# Nanobody substitutions against an Actinomycetes monooxygenase

The target is a monooxygenase from Actinomycetes.

Target sequence: MLGLTVRWSLADAADGVEDRLATYVAETSHARFTGMAGLRFKIWRMVRGEWFEGCYVFATDEARAEFERTFTEGADTSPGSQIIGSSPILIEACDIVAVAEGWDGFAATPRC

Starting nanobody, numbered sequentially along the chain: EVQLVESGGGLVQAGGSLRLSCVASGIDIETYFTAWYRQPPGNERDWVATIFKDMTFYADSVKGRFTVSRDNAKNTLYLQMNSLEPEDTATYYCWDVEDQIWGQGTLVTVSS

Predicted starting complex, target first:
């Protein structure tokens, strides 16, 4: 399984959590994952007021399993959990059936 | 090169106060997710407090007694510890979450 999904609920989070998460991603987390060995890519996703999610695609099952183990051990004190005020509601390995790259997806993604 | 140097540890009586400092170089403390951890004698490191931008987070065991802050001009992280108890005896570490770099530690001993 090359995919990992980590989701938090935002339903009970304090006002302004979405902007604080966006700031954390833009200023800190994006740089951590840019160029990370064993990771093909990561997407941060959100529905405001409902959930925040990290979606990972790894190069190998071993890379995914090691990241998942390490993340799960520290999940309650992770930056996402501290900003949100609660632990992830989902940490789930999955198969990546396919990834399609459209023509507009070949450019480097700017920070934020 | 990233470097974190803790200072301000020492011997203090129960009920007393102490302020720890962590001087950072190679990172900008304002924009990094940084934390204090402590390691009681013979035990694992425990999370104490975290700061990022204007957000602060505390372990339940120190809430109301400890305050984390920073001085951006000095690139320095602080931990103000009040109402100290013998259970607070530990080596205190500064932690750069993003680069996974520890400081050398500073010993705090709280006598009864």
């Amino acid at each position: 399984m090359l995919g990992l999904t980590v989701r938090w609920s935002l339903a009970d989070a304090a006002d302004g959590v979405e902007d604080r998460l966006a700031t954390y991603v833009a200023e800190t987390s994006h740089a951590r994952f840019t160029g990370m060995a064993g990771l093909r890519f990561k997407i941060w996703r959100m529905v405001r007021g409902e959930w925040f999610e990290g979606c990972y695609v790894f190069a190998t099952d071993e890379a995914r399993a090691e990241f998942e183990r390490t993340f799960t051990e520290g999940a309650d004190t992770s930056p996402g959990s501290q900003i949100i005020g609660s632990s992830p509601i989902l940490i789930e390995a999955c198969d990546i059936v396919a990834v399609a790259e459209g023509w507009d997806g070949f450019a480097a993604t700017p920070r934020c | 090169e990233v470097q974190l140097v803790e200072s301000g540890g020492g011997l203090v009586q129960a009920g007393g106060s102490l302020r720890l400092s962590c001087v950072a170089s190679g990172i900008d403390i304002e924009t990094y997710f940084t934390a204090w951890y402590r390691q009681p004698p013979g035990n694992e490191r425990d999370w104490v407090a975290t700061i990022f931008k204007d957000m602060t987070f505390y372990a339940d065991s120190v809430k109301g007694r400890f305050t984390v802050s920073r001085d951006n001009a000095k690139n320095t992280l602080y931990l103000q510890m009040n109402s100290l108890e013998p259970e607070d005896t530990a080596t205190y570490y500064c932690w750069d979450v993003e680069d996974q770099i520890w400081g050398q530690g500073t010993l705090v001993t709280v006598s009864s």

All structures and binding outcomes here are computed predictions rather than measurements.

## Round 1: Phe33Leu, Thr50Pro and Phe52Leu

Is the variant combining Phe33Leu, Thr50Pro and Phe52Leu predicted to bind worse than the starting nanobody?

Prediction: Yes, it is worse. The substitutions remove aromatic rings from the binding loops CDR1 and CDR2 and put a backbone-restricting proline in CDR2. Neither design can be placed reliably on the target, and no single substitution can be blamed. The starting nanobody remains the parent sequence.

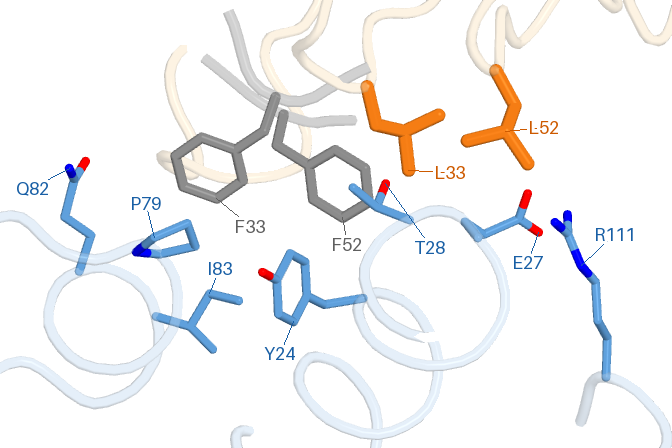
Phe33Leu and Phe52Leu are shown with old side chains in gray, new ones in orange and target residues, including Tyr24, Thr28, Pro79 and Ile83, in blue. In every panel, a dashed line is a polar contact in that particular model; the discussion ignores those that don't recur across predictions.

## Round 2: Met55Lys

Is Met55Lys expected to give the target a stronger partner than the parent sequence?

Prediction: No, a weaker one. A flexible, nonpolar CDR2 side chain becomes positively charged. Both binding modes are uncertain, so contacts cannot explain the decline. Met55 stays.

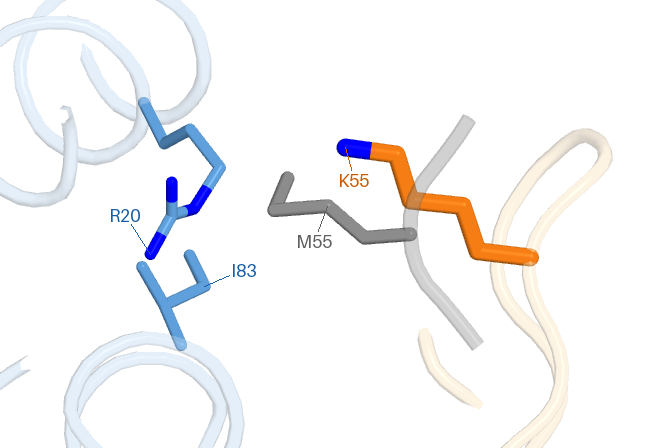
Met55Lys is shown with target Arg20 and Ile83.

## Round 3: Phe33Ile

Does the Phe33Ile variant lose predicted affinity for the target?

Prediction: Yes, affinity is lost. A branched aliphatic side chain replaces a flat ring in CDR1. The ring's shape may matter, although neither model is dependable enough to show how. Phe33 is retained.

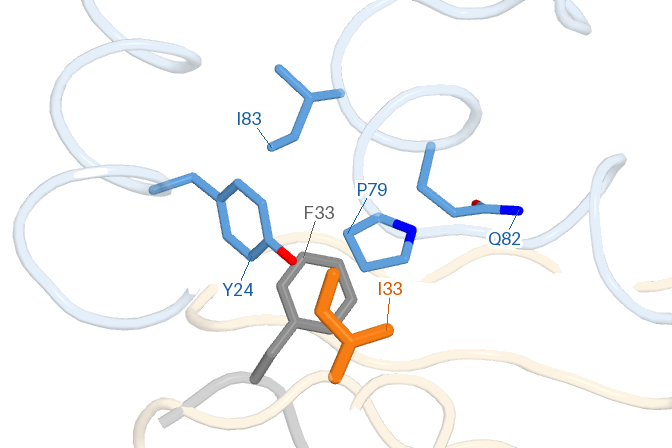
Phe33Ile appears with target Tyr24, Pro79, Gln82 and Ile83.

## Round 4: Thr50Asn

Is the Thr50Asn variant modelled as a worse binder than the parent sequence?

Prediction: Yes, it is worse. This CDR2 position stays polar but trades its hydroxyl for a longer amide. Without a trustworthy complex for either design, the cause is unresolved, and Thr50 stays.

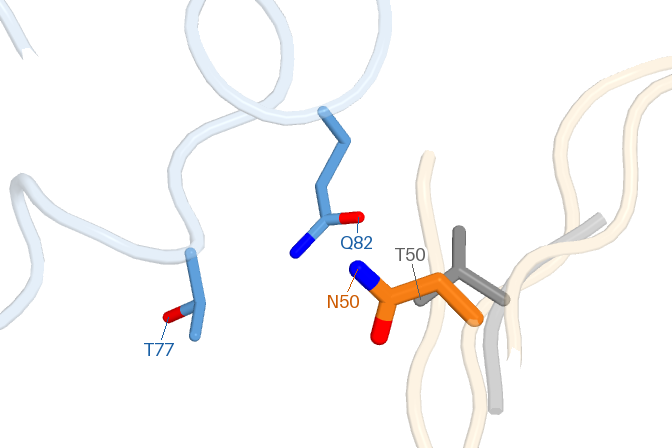
Thr50Asn is drawn with target Thr77 and Gln82.

## Round 5: Thr50Gly

Does Thr50Gly give the target a stronger predicted partner than the parent sequence?

Prediction: No, a weaker one. Glycine removes the side chain, hydroxyl included, and allows more backbone motion. The nanobody's placement remains too uncertain to say which matters, and the parent sequence is unchanged.

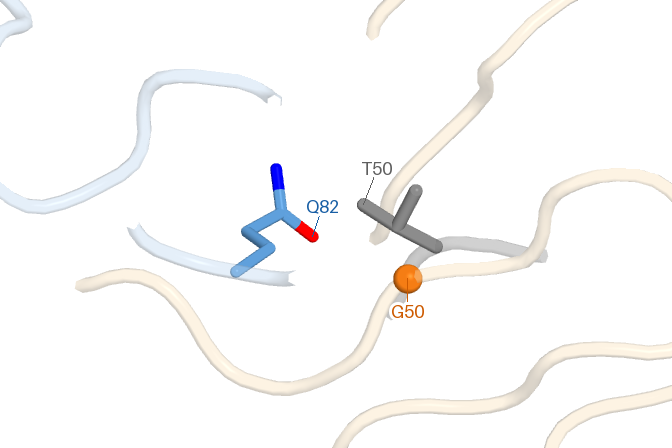
Thr50Gly is shown with target Gln82.

## Round 6: Phe52Tyr

Is the Phe52Tyr variant expected to lose affinity for the target?

Prediction: No, it gains a great deal of affinity. The parent sequence has no well-defined binding mode, whereas the variant settles with its CDR2 Tyr52 against the target's helical residues Tyr24 and Thr28, hydrogen bonding to Thr28. Tyrosine adds only a hydroxyl, which plausibly anchors the ring on a surface offering both aromatic and polar partners. Phe52Tyr is carried forward.

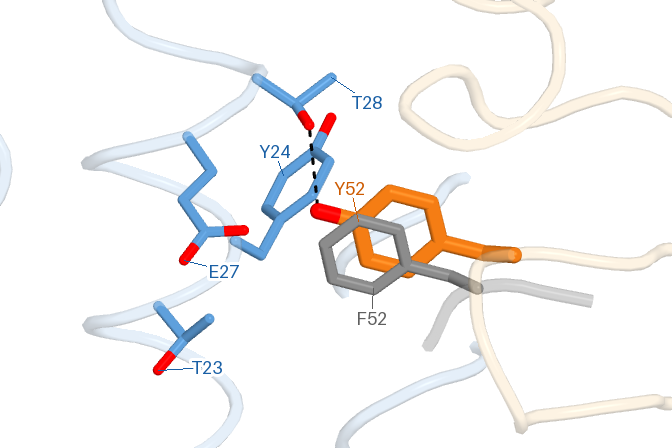
Phe52Tyr appears with target Thr23, Tyr24, Glu27 and Thr28.

## Round 7: Glu98Trp

Is the Glu98Trp variant predicted to bind worse than the parent sequence?

Prediction: Yes, it is worse. In CDR3, Glu98 lies against target Tyr24 and Thr28, hydrogen bonds to Tyr24 and makes a backbone hydrogen bond with target Arg32. Tryptophan instead rests against the target's Arg32, Phe33 and Pro79. The new packing apparently cannot make up for the lost hydrogen bonds, and Glu98 stays.

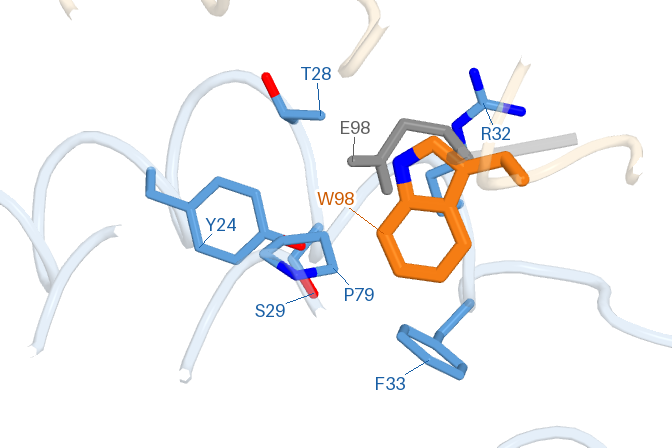
Glu98Trp is drawn with the target's Tyr24, Thr28, Arg32, Phe33 and Pro79.

## Round 8: Met55Asp

Is Met55Asp expected to make a stronger partner than the parent sequence?

Prediction: No, a weaker one. Binder Met55 makes nonpolar contact with target Ile83. Aspartate exchanges this for a salt bridge to target Arg20, while binder Tyr52 loses its packing against target Thr28. The charge pair seems to be worth less than the packing it costs, and methionine is kept.

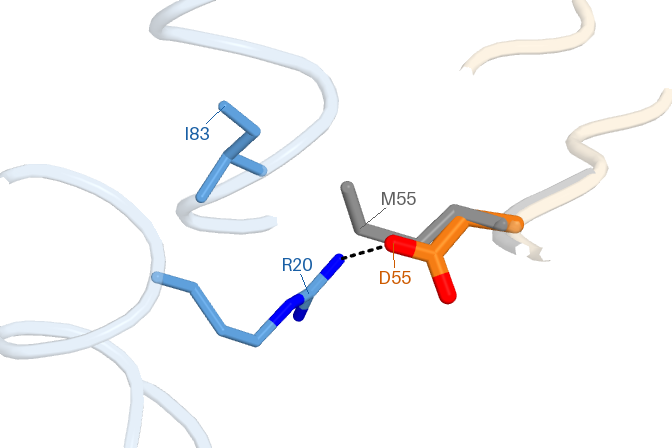
Met55Asp is shown with target Arg20 and Ile83.

## Round 9: Phe33Val

Does the Phe33Val variant lose computed affinity for the target?

Prediction: Yes, much affinity is lost. Binder Phe33 spans a hydrophobic patch formed by target Tyr24, Pro79 and Ile83. With valine, the nanobody no longer has a reliable placement, perhaps because a short, branched side chain cannot cover the patch as a ring does. Phe33 stays.

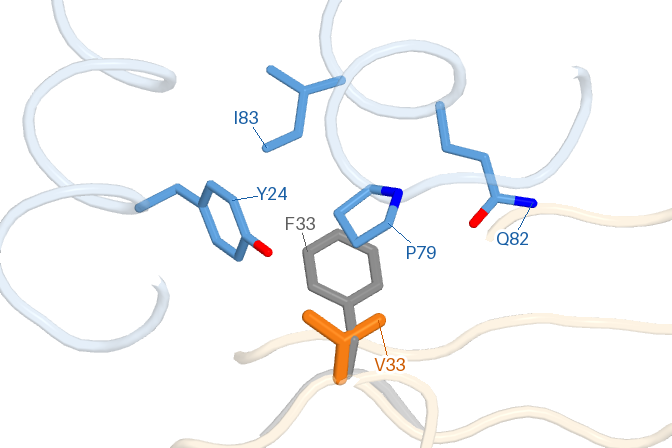
Phe33Val is laid onto the parent sequence's pose, with target Tyr24, Pro79, Gln82 and Ile83.

## Round 10: Phe33Met

Is the Phe33Met variant modelled as a worse binder than the parent sequence?

Prediction: Yes, it is far worse. Methionine reaches the same target residues, Tyr24, Pro79 and Ile83, plus Gln82, but the surrounding interface shifts. Binder Tyr37 and Val97 gain contacts with target Gln82, as does binder Phe57 with target Arg20. Meanwhile, binder Thr31 loses its backbone hydrogen bond to target Thr28, and binder Trp47 and Met55 lose their packing against target Thr77 and Ile83, respectively.

These exchanges do not readily explain so large a drop, though a rigid ring may seat the nanobody better than a flexible chain. Phe33 is kept.

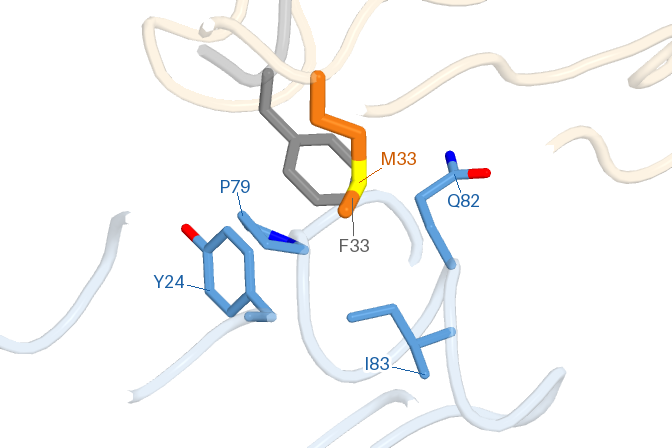
Phe33Met appears with target Tyr24, Pro79, Gln82 and Ile83.

## Round 11: Thr31Ile, Phe57Trp and Val97Thr

Do Thr31Ile, Phe57Trp and Val97Thr together give the target a stronger predicted partner?

Prediction: Yes, a stronger partner. In CDR2, Phe57 contacts target Gln82; tryptophan keeps that contact, extends to target Ile83 and hydrogen bonds to the Gln82 backbone. Ile31 in CDR1 preserves the backbone hydrogen bond to target Thr28, and Thr97 in CDR3 meets target Pro79 just as valine does. Elsewhere, binder Glu98 gains packing against target Arg32, and binder Met55 leaves target Ile83.

Tryptophan's larger ring and NH donor offer a plausible explanation, but its contribution is not isolated. All three substitutions enter the parent sequence.

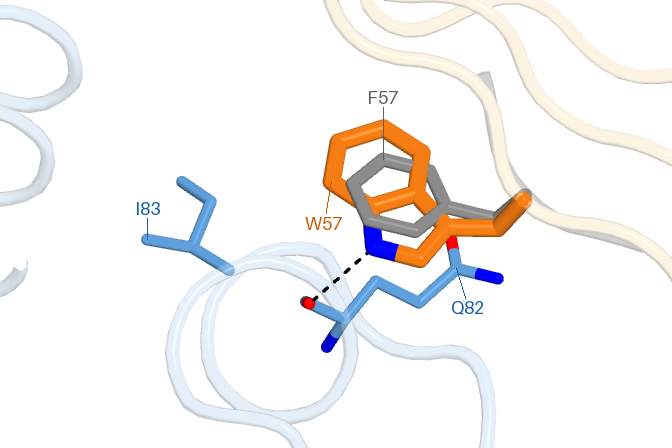
Phe57Trp is drawn with target Gln82 and Ile83.

## Round 12: Tyr52Leu

Is the Tyr52Leu variant expected to lose affinity for the target?

Prediction: Yes, and the loss is large. Binder Tyr52 sits against target Tyr24 and Thr28 and hydrogen bonds to the latter. Leucine has neither ring nor hydroxyl, which may be why the variant finds no convincing binding mode. Tyr52 stays.

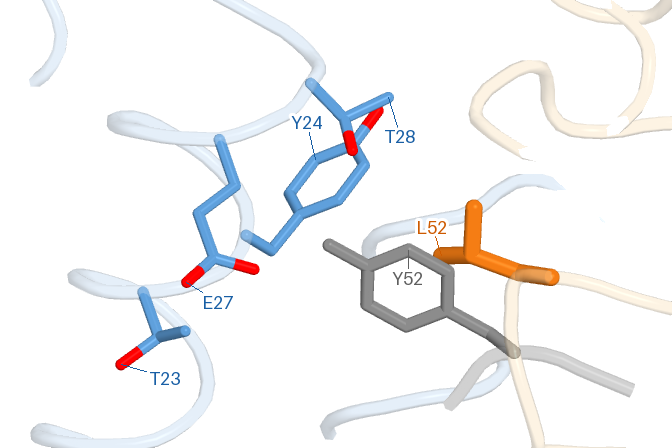
Tyr52Leu is shown with target Thr23, Tyr24, Glu27 and Thr28.

## Round 13: Ile31Leu

Is the Ile31Leu variant predicted to bind worse than the parent sequence?

Prediction: No, it is about equivalent. Both residues make the same backbone hydrogen bond to target Thr28, an interaction that probably depends little on side-chain branching. The parent sequence keeps Ile31.

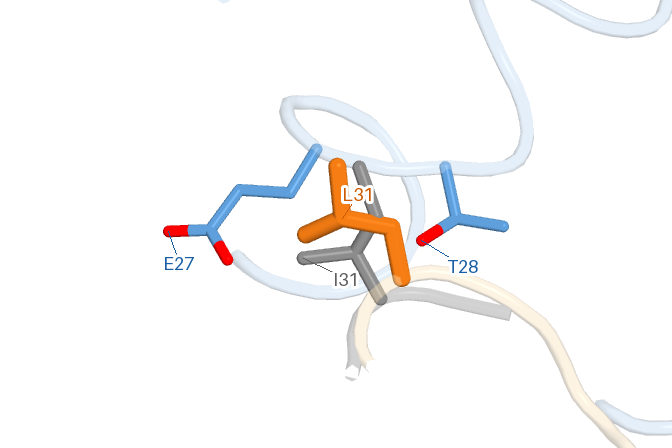
Ile31Leu appears with target Glu27 and Thr28.

## Round 14: Tyr52Phe

Is Tyr52Phe expected to give the target a stronger partner than the parent sequence?

Prediction: No, a weaker one. Phenylalanine still meets target Tyr24 but loses both the packing and the hydrogen bond with target Thr28. Binder Glu98 gains packing against target Tyr24, evidently without compensating. The decline is milder than with leucine, suggesting that ring and hydroxyl each contribute. Tyr52 is retained.

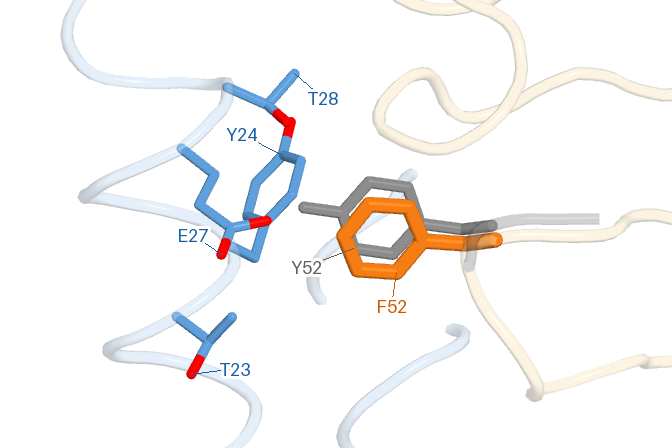
Tyr52Phe is drawn with target Thr23, Tyr24, Glu27 and Thr28.

## Round 15: Thr50Ser

Does the Thr50Ser variant lose modelled affinity for the target?

Prediction: No, it gains affinity. Serine keeps threonine's hydrogen bond to target Gln82 but gives up packing against it, while Trp47 in the nanobody's framework gains that contact. Removing a methyl group may let the glutamine settle against the tryptophan while keeping its hydroxyl partner. Thr50Ser is carried forward.

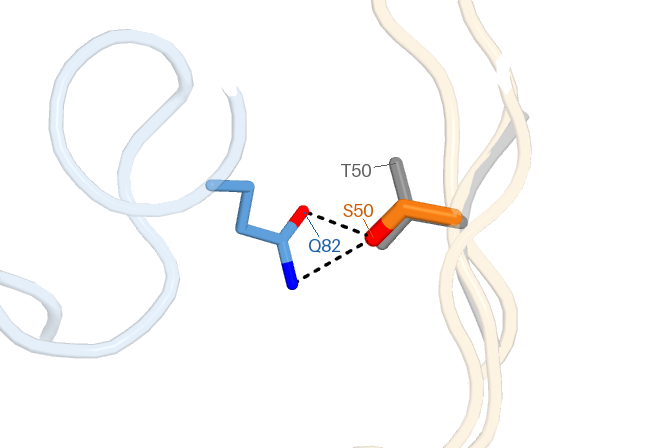
Thr50Ser is shown with target Gln82.

## Round 16: Tyr32His

Is the Tyr32His variant computed to bind worse than the parent sequence?

Prediction: No, it is better. Both tyrosine and the smaller histidine at this CDR1 position only graze target Thr28, and binder Glu98 loses its backbone hydrogen bond to target Arg32. The contacts therefore do not explain the gain. Tyr32His joins the parent sequence.

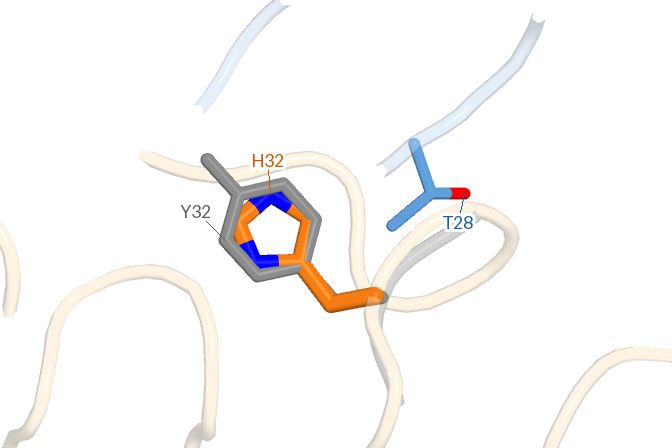
Tyr32His appears with target Thr28.

## Round 17: Ser50His

Does Ser50His give the target a stronger predicted partner than the parent sequence?

Prediction: No, a weaker one. Like serine, histidine hydrogen bonds to target Gln82, and it adds contact with target Thr77. The contacts alone do not explain the decline, though the bulky ring may fit less comfortably than a small hydroxyl. Ser50 stays.

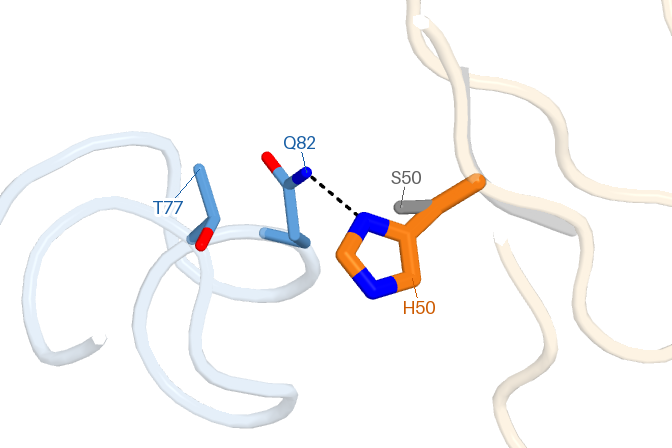
Ser50His is drawn with target Thr77 and Gln82.

## The best design

The best design comes from round 16 and carries Thr31Ile, Tyr32His, Thr50Ser, Phe52Tyr, Phe57Trp and Val97Thr. It is predicted to bind far better than the starting nanobody, with a confidently modelled interface.

Final sequence: EVQLVESGGGLVQAGGSLRLSCVASGIDIEIHFTAWYRQPPGNERDWVASIYKDMTWYADSVKGRFTVSRDNAKNTLYLQMNSLEPEDTATYYCWDTEDQIWGQGTLVTVSS

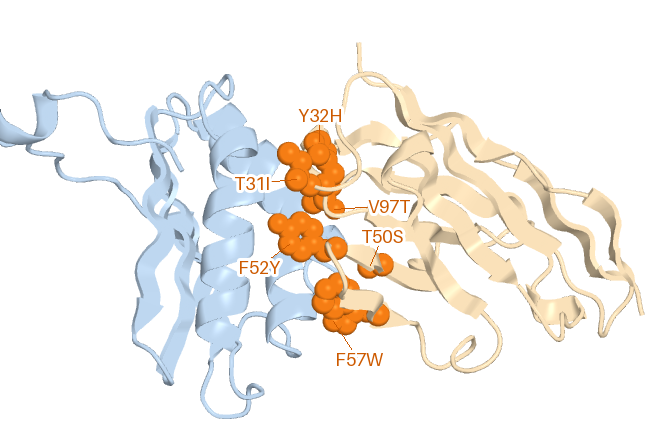
The whole final complex shows the target in pale blue and the nanobody in pale orange, with side chains that differ from the start as orange spheres.

## What this target wants from a binder

The predictions favor aromatic side chains against this largely helical site. Binder Phe33 covers target Tyr24, Pro79, Gln82 and Ile83, while binder Tyr52 combines ring packing with a hydrogen bond to target Thr28. Binder Trp57 engages target Gln82 and Ile83, although its benefit is seen only alongside other substitutions.

Around these rings, the models favor well-fitted polar groups: a small hydroxyl at binder position 50 for target Gln82, and glutamate at 98 for target Tyr24. Histidine is preferred to tyrosine at binder position 32 for unclear reasons, and position 31 accepts isoleucine or leucine. Supporting contacts, untested by substitution, include binder Lys53's salt bridge to target Glu27 and those of framework Tyr37 and Trp47 with target Thr77.

The predictions disfavor nonaromatic replacements at binder positions 33 and 52, loss of the Tyr52 hydroxyl, lysine or aspartate in place of Met55, tryptophan at 98, and glycine, asparagine or histidine at 50. In these models, a new contact is no guarantee of a better design, especially when it displaces existing packing or hydrogen bonds.